# Designing an antibody Fv against putative redox-active disulfide protein 2 from Bacteroidales

Target sequence: MNIMVIGAGCSACSLLYNNTVMAAQELGIDTEIVFEHDISKGLAYEVLQLPALIINDKVAAYGKDLSVDKVKKILEEYV

Starting heavy (HC) and light (LC) chains, each numbered sequentially: VH: EVQLQQSGAELVKPGASVKLSCTASGFTSTFALFHWVKQRPEQGLEWIGRIYLYDGKTKYDPKFQGKATITADTSSNSAYLQLSSLTSEDTAVYYCSRNDLFDPGWYWGQGTLVTVSA VL: DIQMTQSPSSLSASLGGKVTITCKASQDIRNFIAWYQHKPGKGPRLLIHYLDSLQPGIPSRFSGSGSGRDYSFSISNLEPEDIATYYCLQSYGIFTFGGGTKLEIK

Backbone model:
């Protein structure tokens, strides 16, 4: 399992990254969460909106409304 | 705030090609996508494909491979849909839409009617 | 290709009332669903994306819900401006629209 957050370092992007780190910790997932800041690399994953959560090289979720609980629910589908 | 203006209606003969345009105005960025959507008379909506404005990369519904070609011009904030080898099945209203990667806004043009008639 | 089966195809309701429209996907689309309003002579208008995220300026009387393959869209406190055809769209794979629901106000 690989986990990445793509974003330009804006507050919404950092919030998704931090929420993903917290969600992974609460689930006992010890995979390092990559925070990718190069937007052009995000285009290879066919993102439609940023920030985006990428799991196993595919967009799993996007947007600024992803709370820790929402991210936990998403991550549980991949465990 | 962002407005999409599409080119005017087209009346074309079978076997010809047509190129439709869509230009965005207002606050815009290069981190955007243009999409094209087809609606045949009294039918639903079909997604044709999209283009990233930043790098020009496209993706198409396989049903439109070889029929549709999507291009963009970053300097004019415009996208184009070329339809080739036209048949009566290509008679439809064609919509463009645009979204920015960092802006939740998602905008649509007014549509362009293409009529393929002998 | 992911098919979206939208129901009902037409719907009649009263001002101030509530309607619910459903879309069933041919496979799990992981909440990658959007809802559009389309009025004659105009381009479609995005109301909701990614399951339940309202677009800017869209009132909260529009809502979306669901999971897996089964999704719902509701309009409460119906207004005359809500007369339109509504479409779901899945964006998990190659984008596909539902067949549409024509809403009438009686």
């Amino acid at each position: 399992m690989n986990i990445m957050v793509i974003g330009a370092g804006c507050s919404a992007c950092s919030l998704l990254y931090n929420n993903t780190v917290m969600a992974a910790q609460e689930l006992g997932i010890d995979t390092e969460i990559v925070f990718e800041h190069d937007i052009s690399k995000g285009l290879a994953y066919e993102v439609l909106q940023l920030p985006a959560l990428i799991i196993n090289d595919k967009v799993a979720a996007y947007g600024k409304d992803l709370s820790v609980d929402k991210v936990k629910k998403i991550l549980e589908e991949y465990v | 705030e962002v407005q999409l203006q599409q080119s005017g209606a087209e009346l074309v003969k079978p076997g010809a090609s047509v190129k439709l345009s869509c230009t965005a105005s207002g606050f815009t960025s290069t981190f955007a996508l243009f999409h094209w959507v087809k609606q045949r008379p009294e039918q639903g909506l079909e997604w044709i494909g999209r283009i990233y404005l930043y790098d020009g990369k496209t993706k198409y519904d396989p049903k439109f491979q070889g029929k549709a070609t999507i291009t963009a011009d970053t300097s004019s904030n415009s996208a184009y849909l070329q339809l080739s080898s036209l048949t009566s099945e290509d008679t439809a209203v064609y919509y463009c839409s645009r979204n920015d990667l960092f802006d939740p806004g998602w905008y649509w043009g007014q549509g362009t009617l293409v009529t393929v008639s002998a | 290709d992911i098919q979206m089966t939208q129901s009902p195809s037409s719907l009649s309701a009263s001002l101030g009332g509530k309607v619910t429209i459903t879309c069933k996907a041919s496979q799990d689309i992981r909440n990658f669903i959007a809802w559009y309003q389309h009025k004659p002579g105009k381009g479609p208008r995005l109301l909701i994306h990614y399951l339940d995220s309202l677009q800017p300026g869209i009132p909260s009387r529009f809502s979306g819900s669901g999971s897996g393959r089964d999704y719902s869209f509701s309009i409460s406190n119906l207004e005359p401006e809500d007369i339109a055809t509504y479409y779901c769209l899945q964006s998990y794979g190659i984008f596909t629209f539902g067949g549409g629901t024509k809403l009438e106000i009686k």

All structures and binding outcomes here are computed predictions, not measurements.

Round 1. Following HC Y52->L/HC P104->S/LC H49->L/LC S91->F, the binder is predicted to bind about as strongly as the starting design, which remains the reference. HC L52 still touches target L43 but loses the tyrosine's contact with E46 and its hydrogen bond to the V47 backbone. LC L49 gives up the histidine's hydrogen bond to target Y62, while HC S104 stays peripheral. In exchange, LC F91 rests against target L48, and new hydrogen bonds reach target Q49. Gains and losses may cancel.

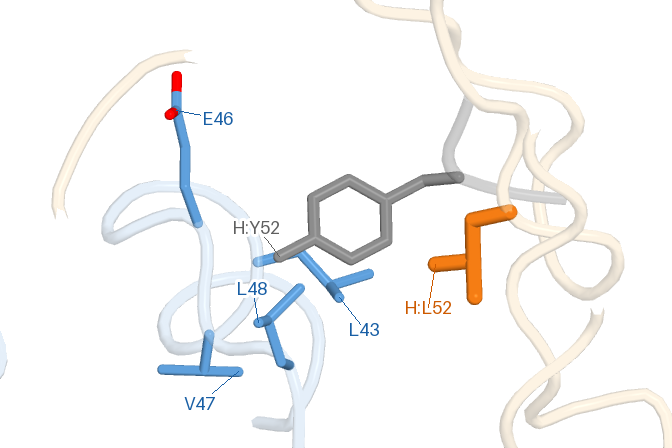
HC Y52->L beside target L43, E46, V47 and L48, with the old side chain gray, the new one orange and the target blue. The close-ups each come from a single predicted structure, whose polar contacts are dashed; the text counts only contacts that most of the models share.

Round 2. Predicted binding with HC Y52->N/HC F102->T/LC Y50->V/LC F95->Y worsens, so the reference stands. HC N52 retains only target L43. HC T102 merely grazes target I39, where phenylalanine covered A8, I39 and L50. LC V50 keeps target Y62 but loses A61, and LC Y95 eases away from target L48. HC L101 also loses its backbone hydrogen bond to target L50. Thinner hydrophobic contact is a plausible cause, though no single change can be blamed.

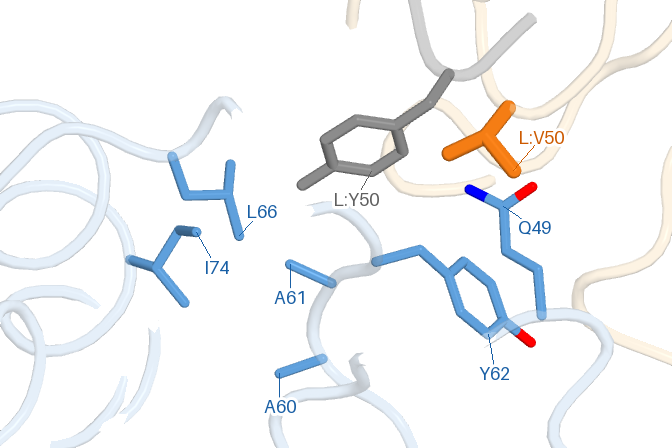
LC Y50->V near target A61, Y62 and L66.

Round 3. The binder bearing HC L33->E/LC F32->T/LC D52->E/LC Y92->K is predicted to fall far short of the reference and is dropped. It has no reliable modelled pose, so only the old contacts can guide us. Three of these positions hardly touch the target, whereas LC F32, in CDR-L1, lies against the target strand at V59, A60 and Y62. Losing that ring is a reasonable suspect, as is placing a charge at HC 33 near the nonpolar target L48.

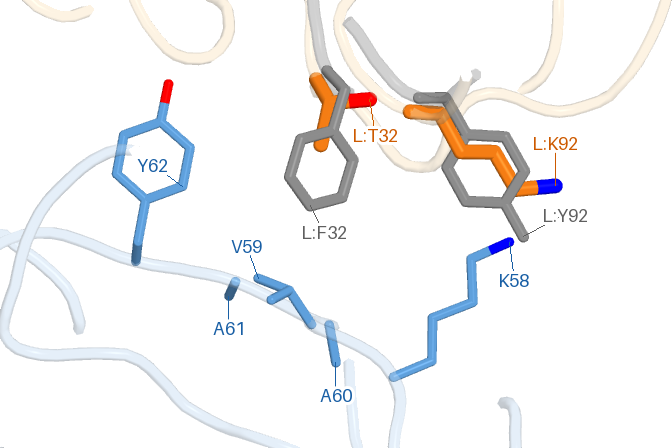
LC F32->T/LC Y92->K laid onto the earlier design's pose, beside target K58 through Y62.

Round 4. The predicted effect of HC F102->I on affinity is beneficial, and this design becomes the reference. The smaller CDR-H3 residue keeps target I39 but lets go of A8 and L50. Meanwhile, HC F31 reaches target S40, and the HC P104 backbone gains a hydrogen bond to target Q49. Removing the ring may let the loop settle better, which shows why the neighbors of a change deserve attention too.

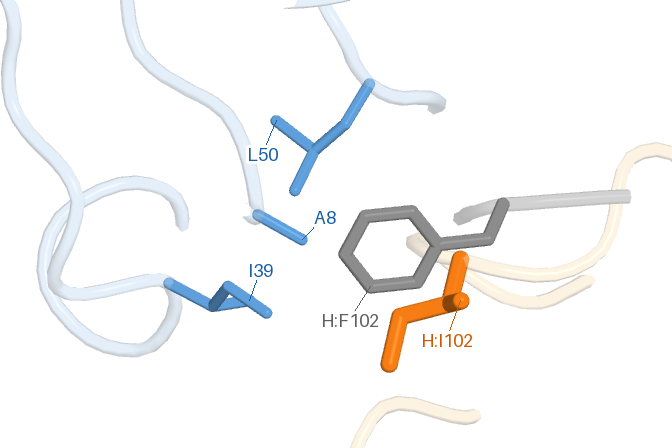
HC F102->I with target A8, I39 and L50.

Round 5. Following HC F31->Y/HC Y52->R/LC H49->Y/LC Y92->W, the binder is predicted to bind more strongly, and all four changes enter the reference. HC R52, in CDR-H2, trades the tyrosine's contacts for a salt bridge with target E46 and a hydrogen bond to the L43 backbone. A positive charge suits this acidic spot. HC Y31 keeps target I39 but loses S40. The framework residue LC Y49 lies against target Y62 without the histidine's hydrogen bond, and LC W92 gives up target K58 to brush V59. The salt bridge is an attractive explanation, but the gain belongs to the whole set.

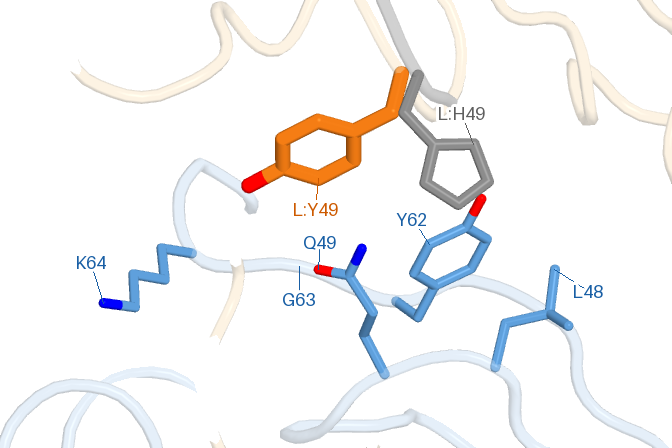
LC H49->Y among target L48, Q49, Y62, G63 and K64.

Round 6. Predicted binding with HC R50->K holds, and the reference keeps its arginine. Either residue forms a salt bridge with target E46, suggesting that this CDR-H2 position needs the positive charge more than a particular shape.

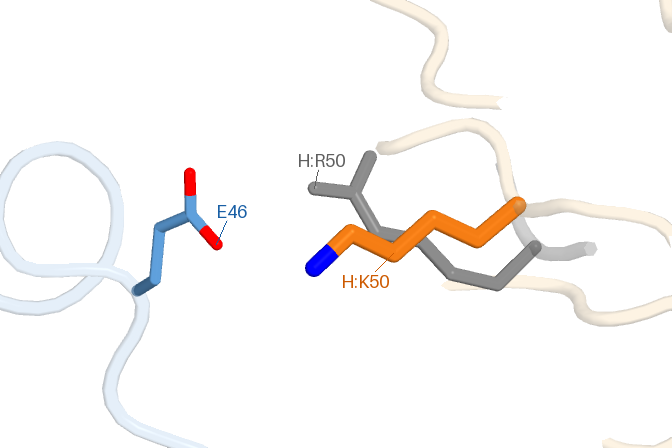
HC R50->K beside target E46.

Round 7. The binder bearing LC R30->Y is predicted to perform far worse than the reference, which stays in place. The arginine in CDR-L1 forms a salt bridge with E77 and a hydrogen bond with Y78, both on the target's last helix. The variant cannot be placed with confidence. Tyrosine has no charge to offer the glutamate, so the ion pair may be an important anchor.

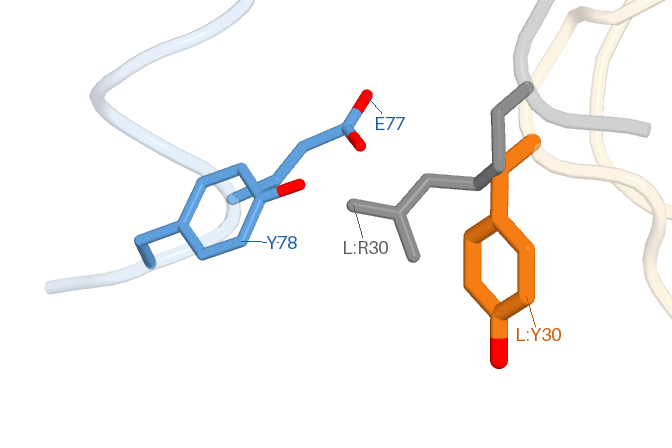
LC R30->Y next to target E77 and Y78.

Round 8. The expected effect of HC Y54->D on affinity is strongly detrimental, and the change is discarded. Both side chains touch target L43, but aspartate presents a small, charged group to a leucine that is probably better covered by a ring. Neighboring HC R52 also loses its hydrogen bond to the L43 backbone. New contacts from HC Y31 and HC L33 to that leucine apparently do not compensate.

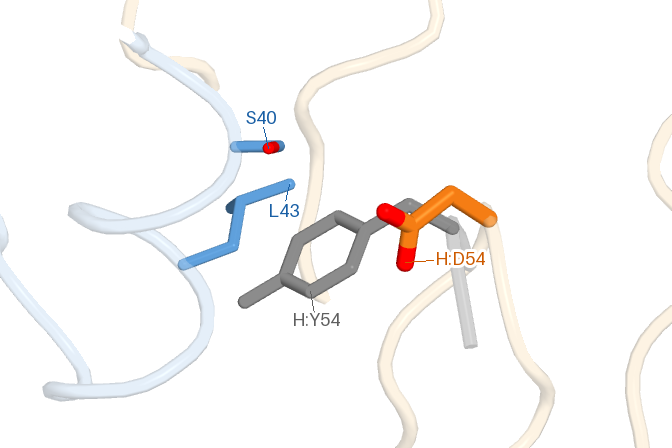
HC Y54->D near target S40 and L43, with the old binder laid onto the new pose.

Round 9. Following LC F32->L, the binder is predicted to bind far more weakly, so phenylalanine stays. Leucine reaches target Y62 but not V59 or A60. The salt bridge from LC R30 to target E77 and the hydrogen bond from LC S53 to target D65 also disappear, although LC W92 picks up target K58. Hydrophobicity alone seems insufficient here: the broad ring may seat the light chain along the strand.

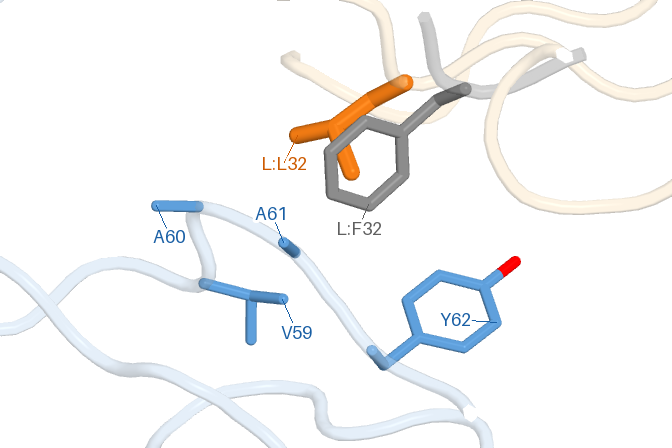
LC F32->L against target V59, A60, A61 and Y62.

Round 10. Predicted binding with HC I102->R improves, giving a new reference. Arginine touches target I39 just as isoleucine does, presumably through its hydrocarbon stem, and forms no salt bridge. The gains lie elsewhere. The HC P104 backbone regains the hydrogen bond to target Q49 that lapsed in round 5, HC W106 meets Q49, and LC Y49 reaches target G63. The benefit may be indirect, since the arginine's own contacts do not explain it.

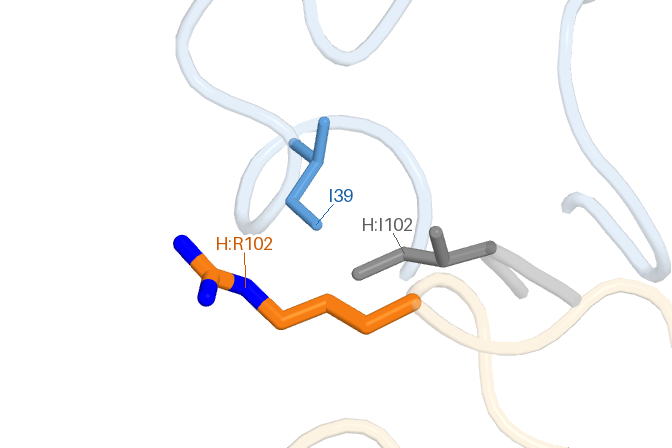
HC I102->R beside target I39.

Round 11. The binder bearing LC Y49->K is predicted to trail the reference by a wide margin and is set aside. Tyrosine lies across target Q49, Y62 and G63, while lysine offers only a hydrogen bond to Q49. CDR-H3 loosens too, with HC L101, HC P104 and HC W106 losing contacts to target G42, Q49 and L48, respectively. A charge may be unwelcome in this spot, especially with target K64 nearby.

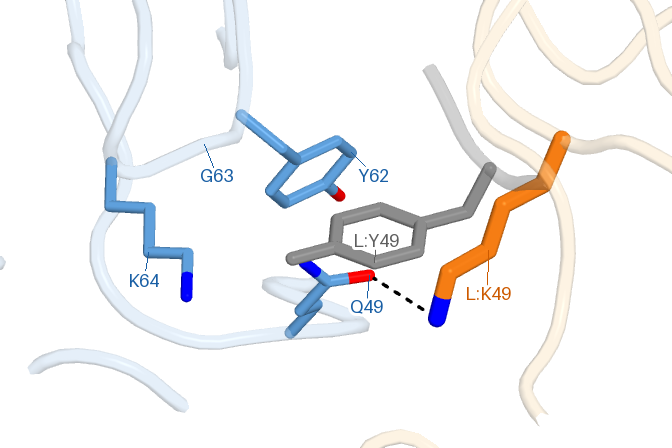
LC Y49->K among target Q49, Y62, G63 and K64.

Round 12. The predicted effect of HC L33->Y/HC P104->A/LC Y49->F/LC Y50->E on affinity is strongly detrimental, and the reference is unchanged. HC Y33 adds contacts with target L43 and L48 and a hydrogen bond to the V47 backbone. LC F49 exchanges target G63 for L48. HC A104 loses the backbone hydrogen bond to target Q49, and LC E50 gains one to the target Y62 backbone but leaves L66. Putting a charge on that largely nonpolar patch could be costly, though these contacts do not identify a cause.

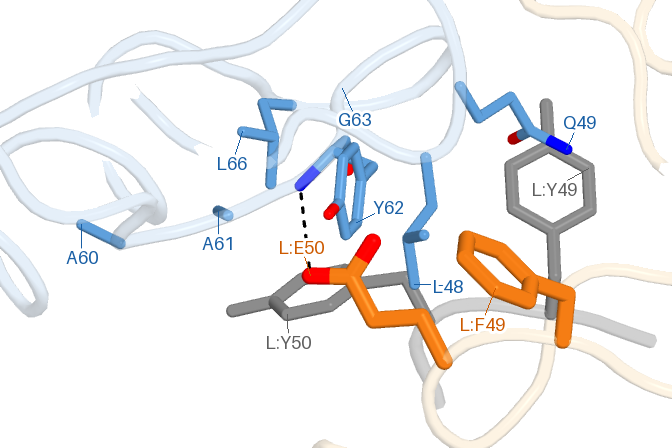
LC Y49->F/LC Y50->E near target L48, Q49, A61, Y62 and L66.

Round 13. Following LC Y49->F alone, the binder is predicted to bind about as strongly as before, and the reference retains tyrosine. The ring still meets target Q49 and Y62, with L48 replacing G63. Some heavy-chain contacts lapse, including the salt bridge from HC K59 to target E46, at no clear cost. The hydroxyl thus seems dispensable, and the drop in round 12 probably involves the other changes.

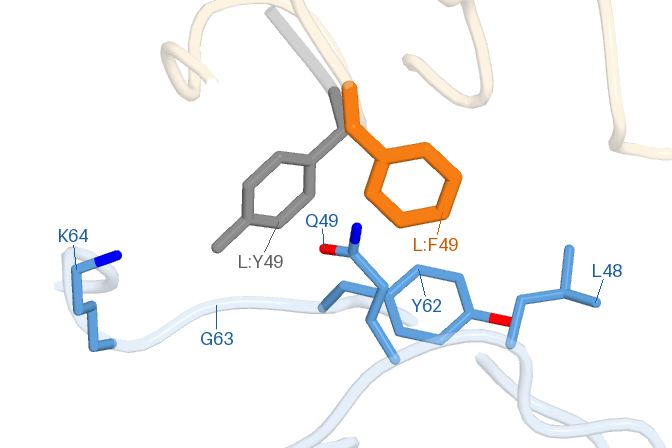
LC Y49->F beside target L48, Q49, Y62 and G63.

Round 14. Predicted binding with HC L33->Q/HC R50->E/HC N99->D/LC S53->D worsens sharply, and none of these changes is kept. No dependable pose emerges. In the reference, HC L33 only skims target L43, HC R50 pairs with target E46, and HC N99 and LC S53 hydrogen-bond to the target L48 backbone and D65, respectively. The new acids at HC 50 and LC 53 would face target acids, making repulsion a likely contributor.

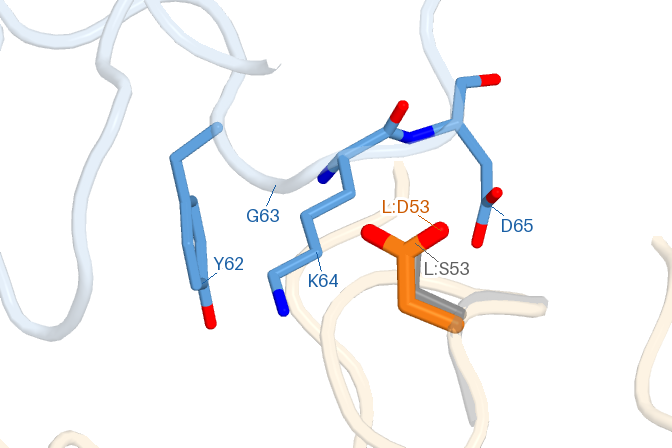
LC S53->D laid onto the earlier design's pose, near target Y62 through D65.

Round 15. The binder bearing HC P104->I/LC F32->L/LC Y50->H/LC D52->G is predicted to do far worse than the reference and is dropped. Its pose is too uncertain to read. LC F32->L is already damaging alone, so the other changes cannot be judged. They put at risk the HC P104 backbone bond to target Q49, the cover LC Y50 gives target A61, Y62 and L66, and the salt bridge from LC D52 to target K70.

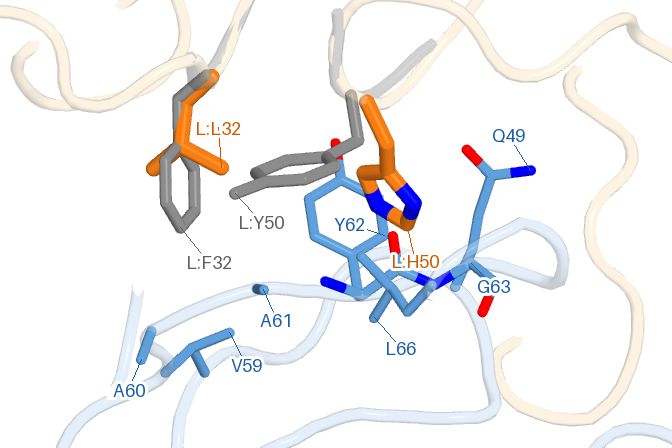
LC F32->L/LC Y50->H laid onto the earlier design's pose, near target V59 through Y62 and L66.

Round 16. The expected effect of HC L101->Y on affinity is strongly detrimental, so leucine remains. This CDR-H3 residue nestles between the target helix at G42 and L43 and the loop from V47 to L50. Tyrosine keeps most of those contacts and adds target I39, including a backbone hydrogen bond. However, HC Y31, HC Y54 and HC W106 lose target I39, S40 and Q49, respectively, and LC D28 ends up near the like-charged target E77. The larger ring may shift the whole binder.

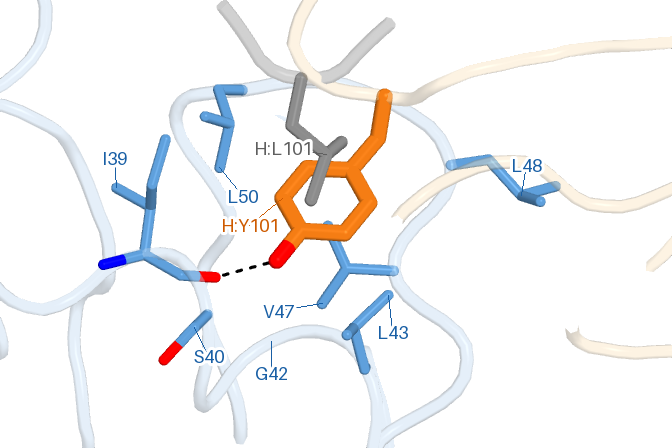
HC L101->Y among target I39, G42, L43, V47, L48 and L50.

Round 17. Following HC L101->F, the binder is predicted to bind far more weakly, and the reference again stands. Phenylalanine keeps all the leucine's partners and adds target I39, yet HC Y54, HC W106 and LC Y49 lose target S40, Q49 and G63, respectively. Since both aromatics are costly, ring bulk is a likelier problem than the hydroxyl. A residue can touch more of the target while the interface as a whole suffers.

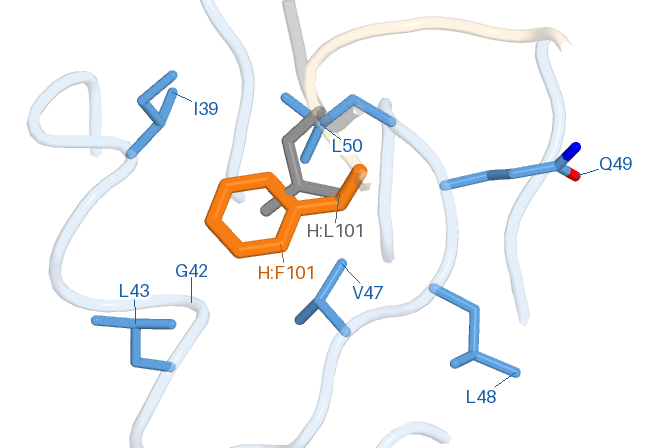
HC L101->F among target I39, G42, L43 and V47 through L50.

The best design is the reference from round 10, carrying HC F31->Y/HC Y52->R/HC F102->R/LC H49->Y/LC Y92->W. It has a confidently modelled interface and is predicted to bind far better than the starting design.

Final sequences: VH: EVQLQQSGAELVKPGASVKLSCTASGFTSTYALFHWVKQRPEQGLEWIGRIRLYDGKTKYDPKFQGKATITADTSSNSAYLQLSSLTSEDTAVYYCSRNDLRDPGWYWGQGTLVTVSA VL: DIQMTQSPSSLSASLGGKVTITCKASQDIRNFIAWYQHKPGKGPRLLIYYLDSLQPGIPSRFSGSGSGRDYSFSISNLEPEDIATYYCLQSWGIFTFGGGTKLEIK

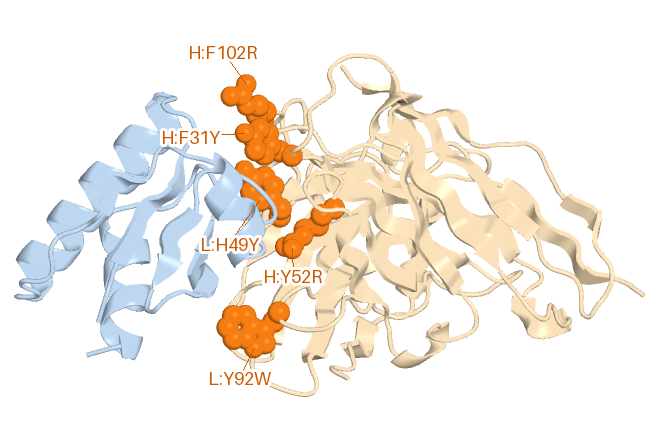
The whole final complex, with the target pale blue, the binder pale orange and side chains that differ from the start as orange spheres.

For this target, the predictions favor a close nonpolar fit bordered by complementary charges. On the heavy chain, they favor leucine at HC 101 between the target helix and the V47 to L50 loop, and tyrosine at HC 54 over target L43. At HC 102, beside target I39, arginine fares best, followed by isoleucine and then phenylalanine. On the light chain, they favor phenylalanine at LC 32 along target V59 to Y62, and tyrosine or phenylalanine at LC 49 against target Y62. Tyrosine at LC 50 also seems worth keeping, though it is never varied alone.

Around this core, the predictions favor arginine at LC 30 for target E77 and either arginine or lysine at HC 50 for target E46. The best design also pairs HC K59 with target E46 and LC D52 with target K70, and hydrogen-bonds HC R52 and HC N99 to the target backbone, but these roles are not tested singly. The predictions argue against aromatic bulk at HC 101, smaller residues at LC 32, aspartate at HC 54, lysine at LC 49, removing the charge at LC 30 and, more tentatively, acids facing target E46 or D65.